# Mutations in a nanobody designed against a Fusibacter protein

The target is a nucleotidyltransferase domain-containing protein from an unclassified Fusibacter.

Target sequence: MIQNLLQTITPDTILLFGSLVNGQVNDDSDIDLLVVWDENSHLSHSKRRQLLRKSIGLVNFPIDIITCTQDELTKAYSDENSFTHAIIDESEVLYGRLNLTN

Starting nanobody, numbered sequentially along the chain: QVQLVESGGGLVQAGGSLRLSCAASGIPSDSAYRAWYRQDPGKQRALVARIGSSGSTFYDDSVKGRFTISRDNAKNTVHLQMNSLKPEDTAVYYCNAFSLSSLKDYWGQGTQVTVSS

All structures and changes in binding described here are computational predictions, not experimental observations.

## Ser54Gly

The Ser54Gly mutant is, by the model, about as likely to bind as the starting design, which is retained. In CDR2, Ser54 hydrogen-bonds to target Asp64 through both its side chain and its backbone. Glycine keeps the backbone bond, and binder Ser56 gains one to the same aspartate, suggesting that the main chain can make up for the missing hydroxyl.

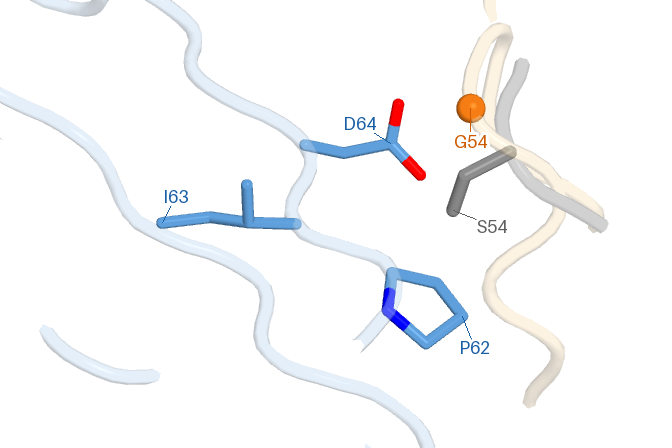
Ser54Gly near target Pro62, Ile63 and Asp64, with the old side chain in gray, the new residue in orange and target residues in blue. Here and below, any dashes link polar atoms that lie close in one sampled model; a bond that most other predictions lack is treated as absent in the text.

## Tyr33Leu

Tyr33Leu makes predicted binding far less likely and is rejected. Tyr33, in CDR1, packs against target Phe17, Asp32, Asp64, Ile66 and Phe83 and hydrogen-bonds to Asp32. The mutant cannot be placed on the target with confidence. Leucine is hydrophobic but lacks the ring's reach and its hydroxyl, so it probably cannot serve this mixed nonpolar and acidic surface.

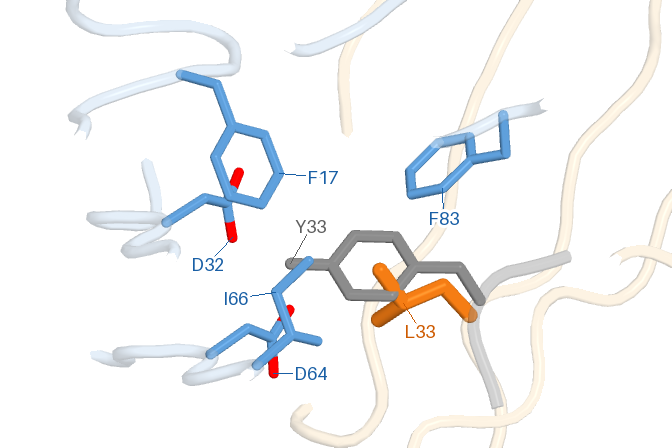
Tyr33Leu with target Phe17, Asp32, Asp64, Ile66 and Phe83.

## Tyr59Gln + Asp105Gln

With Tyr59Gln + Asp105Gln, the model finds binding much less likely, and the starting design stands. Tyr59 in CDR2 makes a backbone hydrogen bond to target Gln24, while Asp105 in CDR3 lies against target Ser82 and Phe83 and bonds to the Phe83 backbone. No reliable complex emerges for the mutant. Longer, neutral glutamine may fit poorly at position 105, but the two mutations cannot be separated.

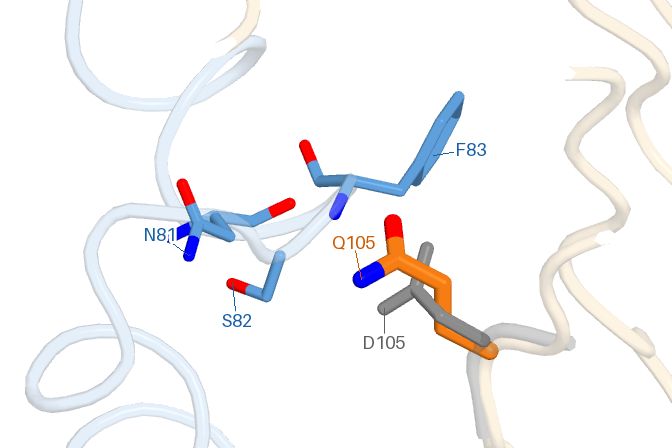
Asp105Gln, overlaid on the earlier design's pose, beside target Asn81, Ser82 and Phe83.

## Phe58Ser

Phe58Ser leaves the modelled likelihood of binding essentially unchanged and is not adopted. The CDR2 phenylalanine rests against target Gly18, Asn22 and Gln24, whereas serine hydrogen-bonds to Asn22 and Gln24. This amide-bearing patch appears to accept polar bonding in exchange for ring packing.

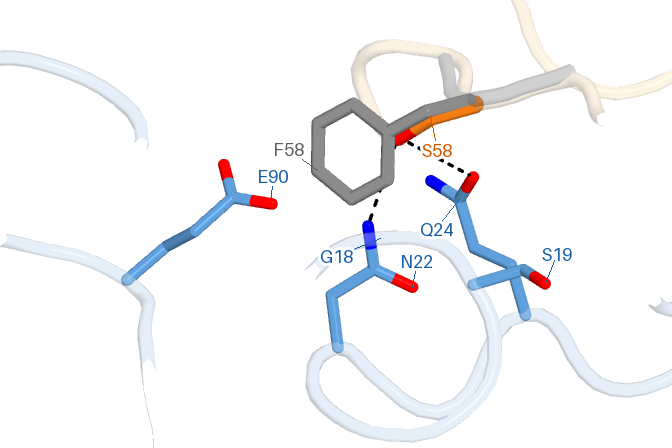
Phe58Ser with target Gly18, Ser19, Asn22, Gln24 and Glu90.

## Leu103Phe

The Leu103Phe mutant is more likely to bind, by the model, and becomes the best design so far. Leu103 in CDR3 contacts target His45, Cys68 and Glu72. Phenylalanine keeps these partners and also reaches target Ile66, so the larger ring plausibly fills the site better. Elsewhere, binder Gln44 meets target Glu80, and binder Ser54 and Ser56 gain hydrogen bonds to target Asp30, although Tyr33 stops packing against target Asp32.

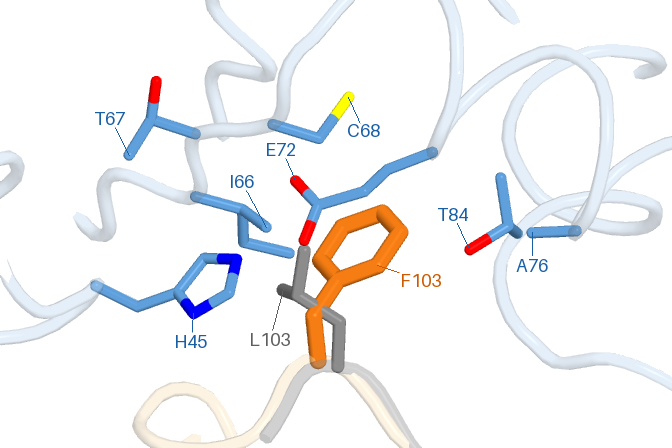
Leu103Phe among target His45, Ile66, Thr67, Cys68, Glu72, Ala76 and Thr84.

## Ser53Tyr

The model rates Ser53Tyr about as likely to bind as the Phe103 design, which remains the best so far. Ser53 in CDR2 hydrogen-bonds to target Asp64. Tyrosine instead lies against that residue and bonds to the backbone of target Ile65, while binder Gln44 loses touch with target Glu80. There seems to be room for a ring here, but no net benefit.

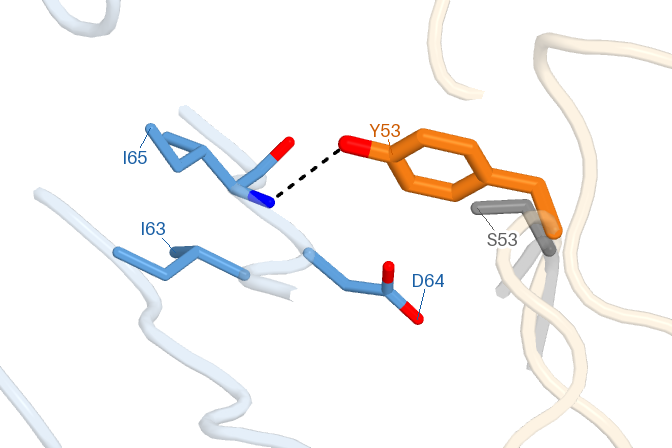
Ser53Tyr beside target Ile63, Asp64 and Ile65.

## Leu100Ile

Leu100Ile makes no appreciable difference to the predicted chance of binding, so leucine stays. Both isomers pack from CDR3 against target Arg49 and Ile66. The nonpolar stem of the arginine and the neighboring isoleucine apparently accommodate either branching pattern.

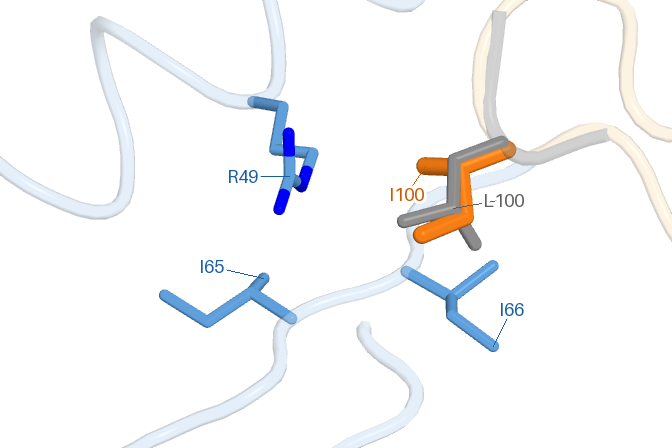
Leu100Ile with target Arg49, Ile65 and Ile66.

## Ser54Met + Phe98Tyr

Ser54Met + Phe98Tyr is far less likely to bind in the model and is discarded. Met54 keeps the backbone bond to target Asp64 and packs against Pro62 and Asp64, but gives up the serine's side-chain bonds to target Asp30 and Asp64. In CDR3, Tyr98 retains the phenylalanine's packing on target Ile66 and Phe83 and adds a hydrogen bond to Thr84. Methionine beside acidic groups, or a hydroxyl in a nonpolar site, could be costly, but the contacts do not settle which.

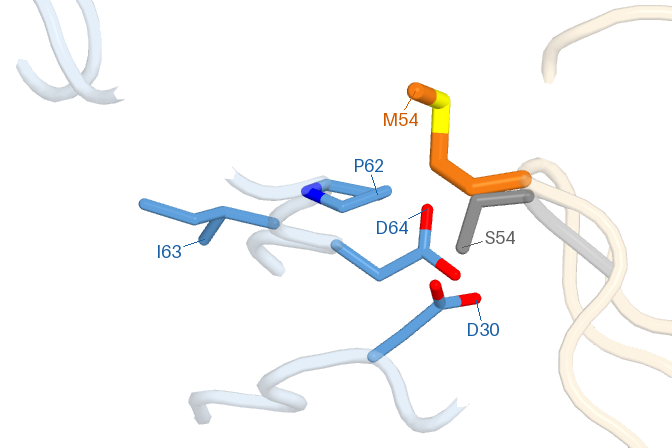
Ser54Met with target Asp30, Pro62, Ile63 and Asp64.

## Ser54Gly in the Phe103 design

In this background, Ser54Gly leaves the predicted likelihood of binding level with the best design so far and is not kept. The side-chain bonds to target Asp30 and Asp64 disappear, while the backbone bond to Asp64 persists. The hydroxyl therefore seems dispensable, and its loss alone is unlikely to explain the preceding mutant.

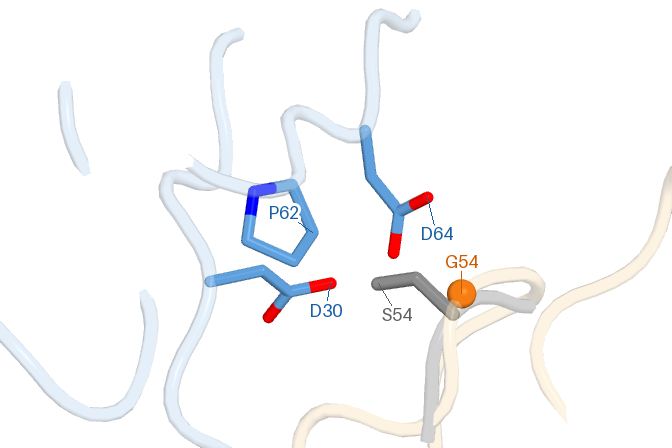
Ser54Gly near target Asp30, Pro62 and Asp64.

## Ser53Val + Ser101Asn

Binding becomes more likely, by the model, with Ser53Val + Ser101Asn, and both mutations join Phe103 in the best design so far. Val53 gives up the hydrogen bond to target Asp64 and only grazes it. In CDR3, Ser101 has just marginal contact with target His45, Ser46 and Arg49, whereas Asn101 bonds to Arg49 and, through its backbone, to His45. An amide is a good partner for arginine and may account for the gain, though neither mutation is tested alone. The gain comes despite lost contacts between binder Tyr33, Gln44 and Ser54 and target Asp64, Glu80 and Asp30, respectively.

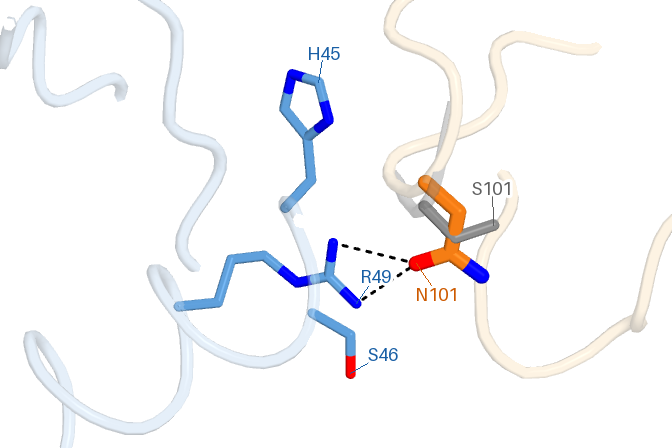
Ser101Asn with target His45, Ser46 and Arg49.

## Tyr33Val

Tyr33Val sharply lowers the modelled likelihood of binding and is rejected. Valine only brushes target Phe83, forfeiting the tyrosine's packing on Phe17 and Ile66 and its bond to Asp32. The salt bridge from binder Arg50 to target Glu90 also goes, as do the contact of binder Phe58 with target Asn22 and the backbone bond from binder Leu100 to target Arg49. New contacts from binder Ser54 and Phe103 do not compensate, which suggests that the tyrosine helps seat the wider interface.

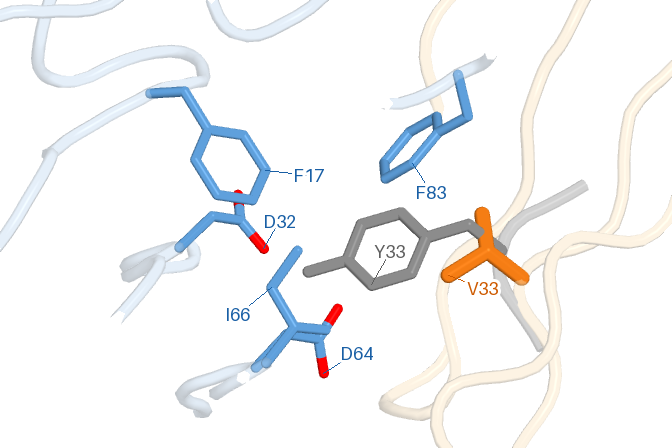
Tyr33Val with target Phe17, Asp32, Asp64, Ile66 and Phe83.

## Ser31Asp

The Ser31Asp mutant is neither more nor less likely to bind, by the model, and is not carried forward. Ser31 in CDR1 has no stable partner on the target. Aspartate comes just within reach of target Arg49, a complementary charge, but forms no salt bridge and is probably too peripheral to matter. Added contacts from binder Tyr33, Gln44 and Val53 bring no net gain.

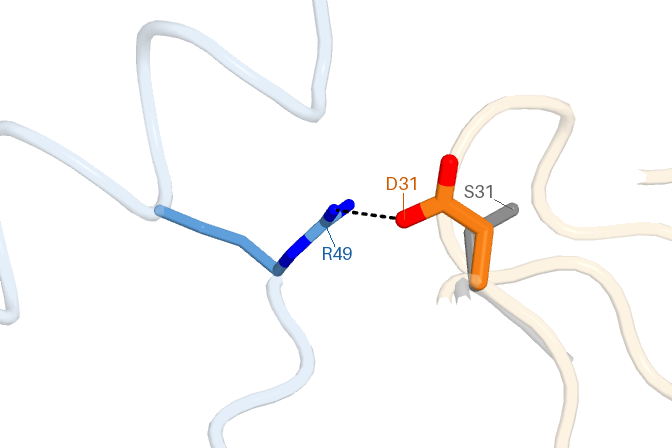
Ser31Asp near target Arg49.

## Asp30Glu + Tyr33Val

The model judges Asp30Glu + Tyr33Val less likely to bind than the best design so far, which is retained. Binder position 30, in CDR1, makes no lasting contact as either acid. Val33 packs only against target Phe83, the Arg50 salt bridge to target Glu90 is lost, and Ser54 no longer bonds to target Asp64. Removing the tyrosine is the probable cause, although the contacts do not explain why the drop is smaller than for Tyr33Val alone.

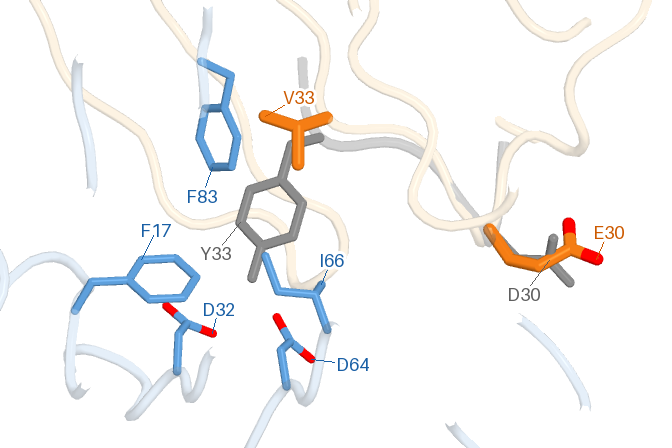
Tyr33Val and Asp30Glu in the binder, with target Phe17, Asp32, Asp64, Ile66 and Phe83.

## Val53Phe + Asp105Tyr

Val53Phe + Asp105Tyr is predicted to be much less likely to bind, and neither mutation is kept. Val53 has little contact with target Asp64, while Asp105 fits against target Ser82 and Phe83 and bonds to the latter's backbone. The model finds no dependable arrangement for the mutant. Because position 53 tolerates tyrosine in an earlier background, suspicion falls on the loss of the compact aspartate, though that mutation is not isolated.

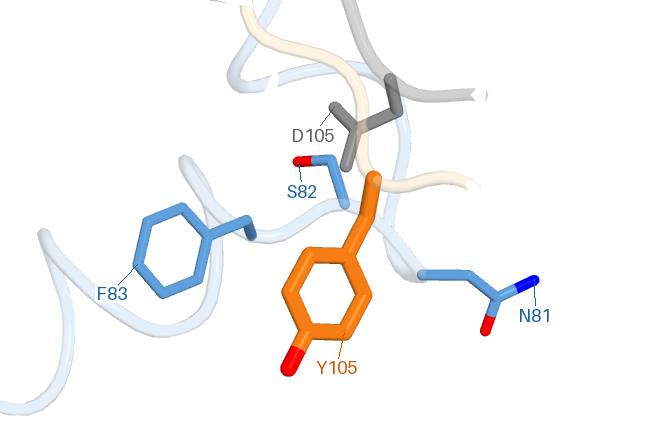
Asp105Tyr beside target Asn81, Ser82 and Phe83.

## Phe98Gly

With Phe98Gly, the computed chance of binding falls steeply, so phenylalanine stays. Its ring packs against target Ile66 and Phe83, the same hydrophobic residues that binder Tyr33 touches. The glycine mutant yields no trustworthy complex, probably because it leaves a gap in this cluster and may also loosen CDR3.

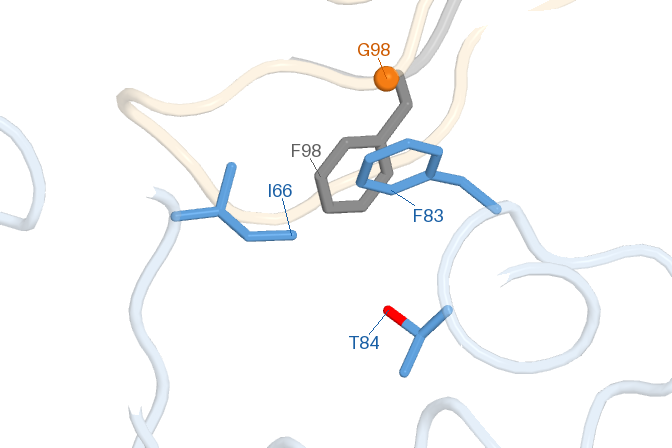
Phe98Gly with target Ile66, Phe83 and Thr84.

## Phe103His

Phe103His is less likely to bind, by the model, and is set aside. Histidine still packs against target His45 and Cys68 but loses the phenylalanine's contacts with Ile66 and Glu72. Neither this smaller, more polar ring nor the original leucine reaches Ile66, consistent with a site that prefers a large nonpolar side chain.

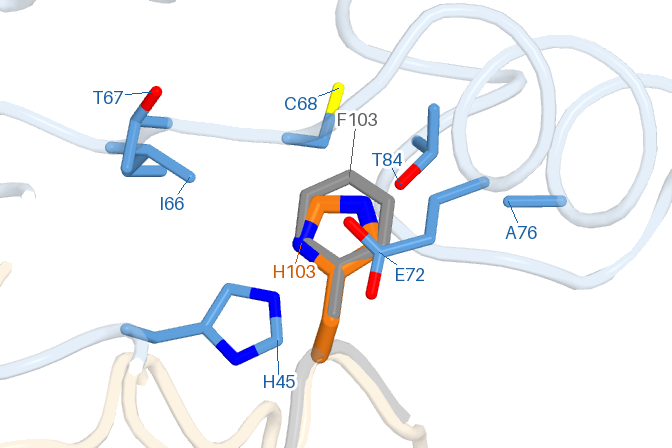
Phe103His among target His45, Ile66, Thr67, Cys68, Glu72, Ala76 and Thr84.

## Tyr33Val + Phe58Gly

Combining Tyr33Val + Phe58Gly reduces the predicted likelihood of binding, and the best design so far is unchanged. Val33 again contacts only target Phe83, and Gly58 loses the ring's contact with target Asn22. The nanobody shifts on the target, giving up the Arg50 salt bridge to target Glu90 and the Ser54 bonds to target Asp64. The same losses occur with Asp30Glu + Tyr33Val, which points to position 33 as their source.

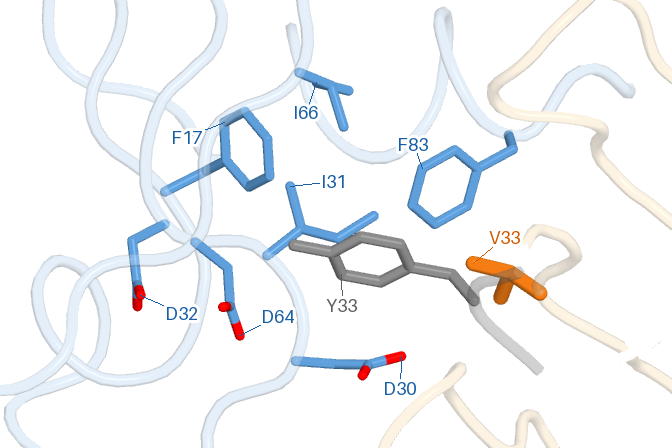
Tyr33Val with target Phe17, Asp30, Ile31, Asp32, Asp64, Ile66 and Phe83.

## Ser56Tyr + Phe98Tyr

The Ser56Tyr + Phe98Tyr mutant is far less likely to bind, according to the model, and is dropped. In CDR2, Ser56 lies against target Asp30 and bonds to it through the backbone, whereas the bulkier Tyr56 rests on target Gly18 and Asp32. Tyr98 keeps the packing on target Ile66 and Phe83, but binder Leu100 and Asn101 lose their backbone bonds to target Arg49 and His45, and Phe58 leaves target Asn22. Both mutants containing Tyr98 fare poorly, which casts doubt on the added hydroxyl without proving it responsible.

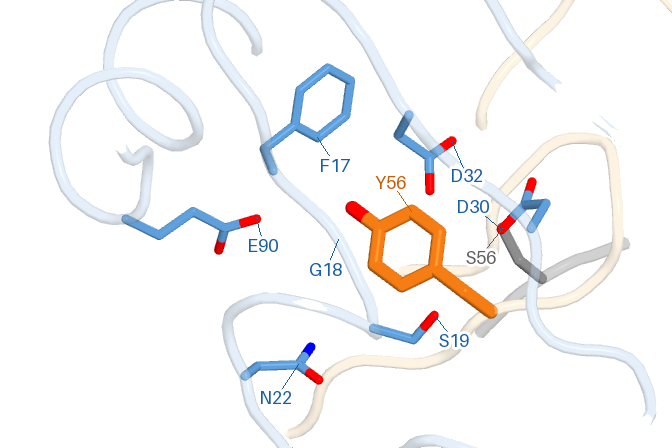
Ser56Tyr with target Phe17, Gly18, Ser19, Asn22, Asp30, Asp32 and Glu90.

## Arg50Lys

Arg50Lys makes binding less likely in the model, and arginine is retained. Lysine preserves the salt bridge from CDR2 to target Glu90 but not the packing against target Phe83. Binder Leu100 also loses its backbone bond to target Arg49, although Tyr33 and Val53 gain contacts with target Asp64. Charge alone seems insufficient, perhaps because arginine's flat guanidinium group better suits the neighboring ring.

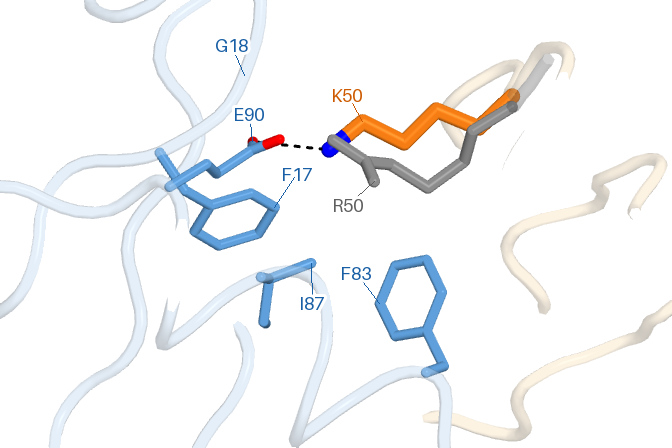
Arg50Lys with target Phe17, Gly18, Phe83, Ile87 and Glu90.

## The resulting design

The best design overall carries Ser53Val + Ser101Asn + Leu103Phe. By the model, it is far more likely to bind than the starting nanobody, although its interface is predicted with only moderate confidence. Alongside the CDR contacts, binder framework residues Arg45 and Trp107 pack against target Asn81.

Final sequence: QVQLVESGGGLVQAGGSLRLSCAASGIPSDSAYRAWYRQDPGKQRALVARIGVSGSTFYDDSVKGRFTISRDNAKNTVHLQMNSLKPEDTAVYYCNAFSLNSFKDYWGQGTQVTVSS

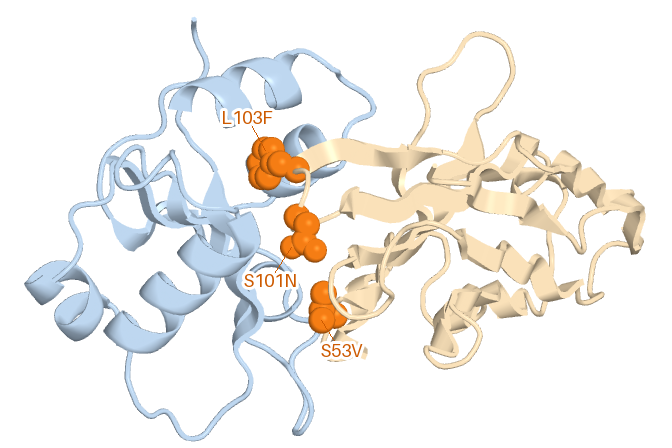
The final complex, with the target in pale blue, the binder in pale orange and the side chains that differ from the start as orange spheres.

## What the predictions favor

The predictions favor aromatic packing around target Ile66 and Phe83. Binder Tyr33 and Phe98 cover both residues, with the tyrosine also bonding to target Asp32, and Phe103 extends the cluster toward target His45, Cys68 and Glu72. Position 100 accepts leucine or isoleucine against target Arg49 and Ile66.

Around this core, the model prefers arginine at binder position 50, which both pairs with target Glu90 and packs on Phe83. Asn101 facing target Arg49 and Asp105 at the target's Phe83 backbone are also worth keeping, though the evidence for each comes from paired mutations. Binder positions 31, 53, 54 and 58 tolerate the single substitutions tried, and at position 54 a backbone bond to target Asp64 appears sufficient.

The clearest changes to avoid are aliphatic replacements for Tyr33, removal of the Phe98 ring, histidine at position 103 and lysine at position 50. Tyrosine at position 98 and bulky residues at positions 54 and 56 are also suspect, but their individual effects remain unresolved.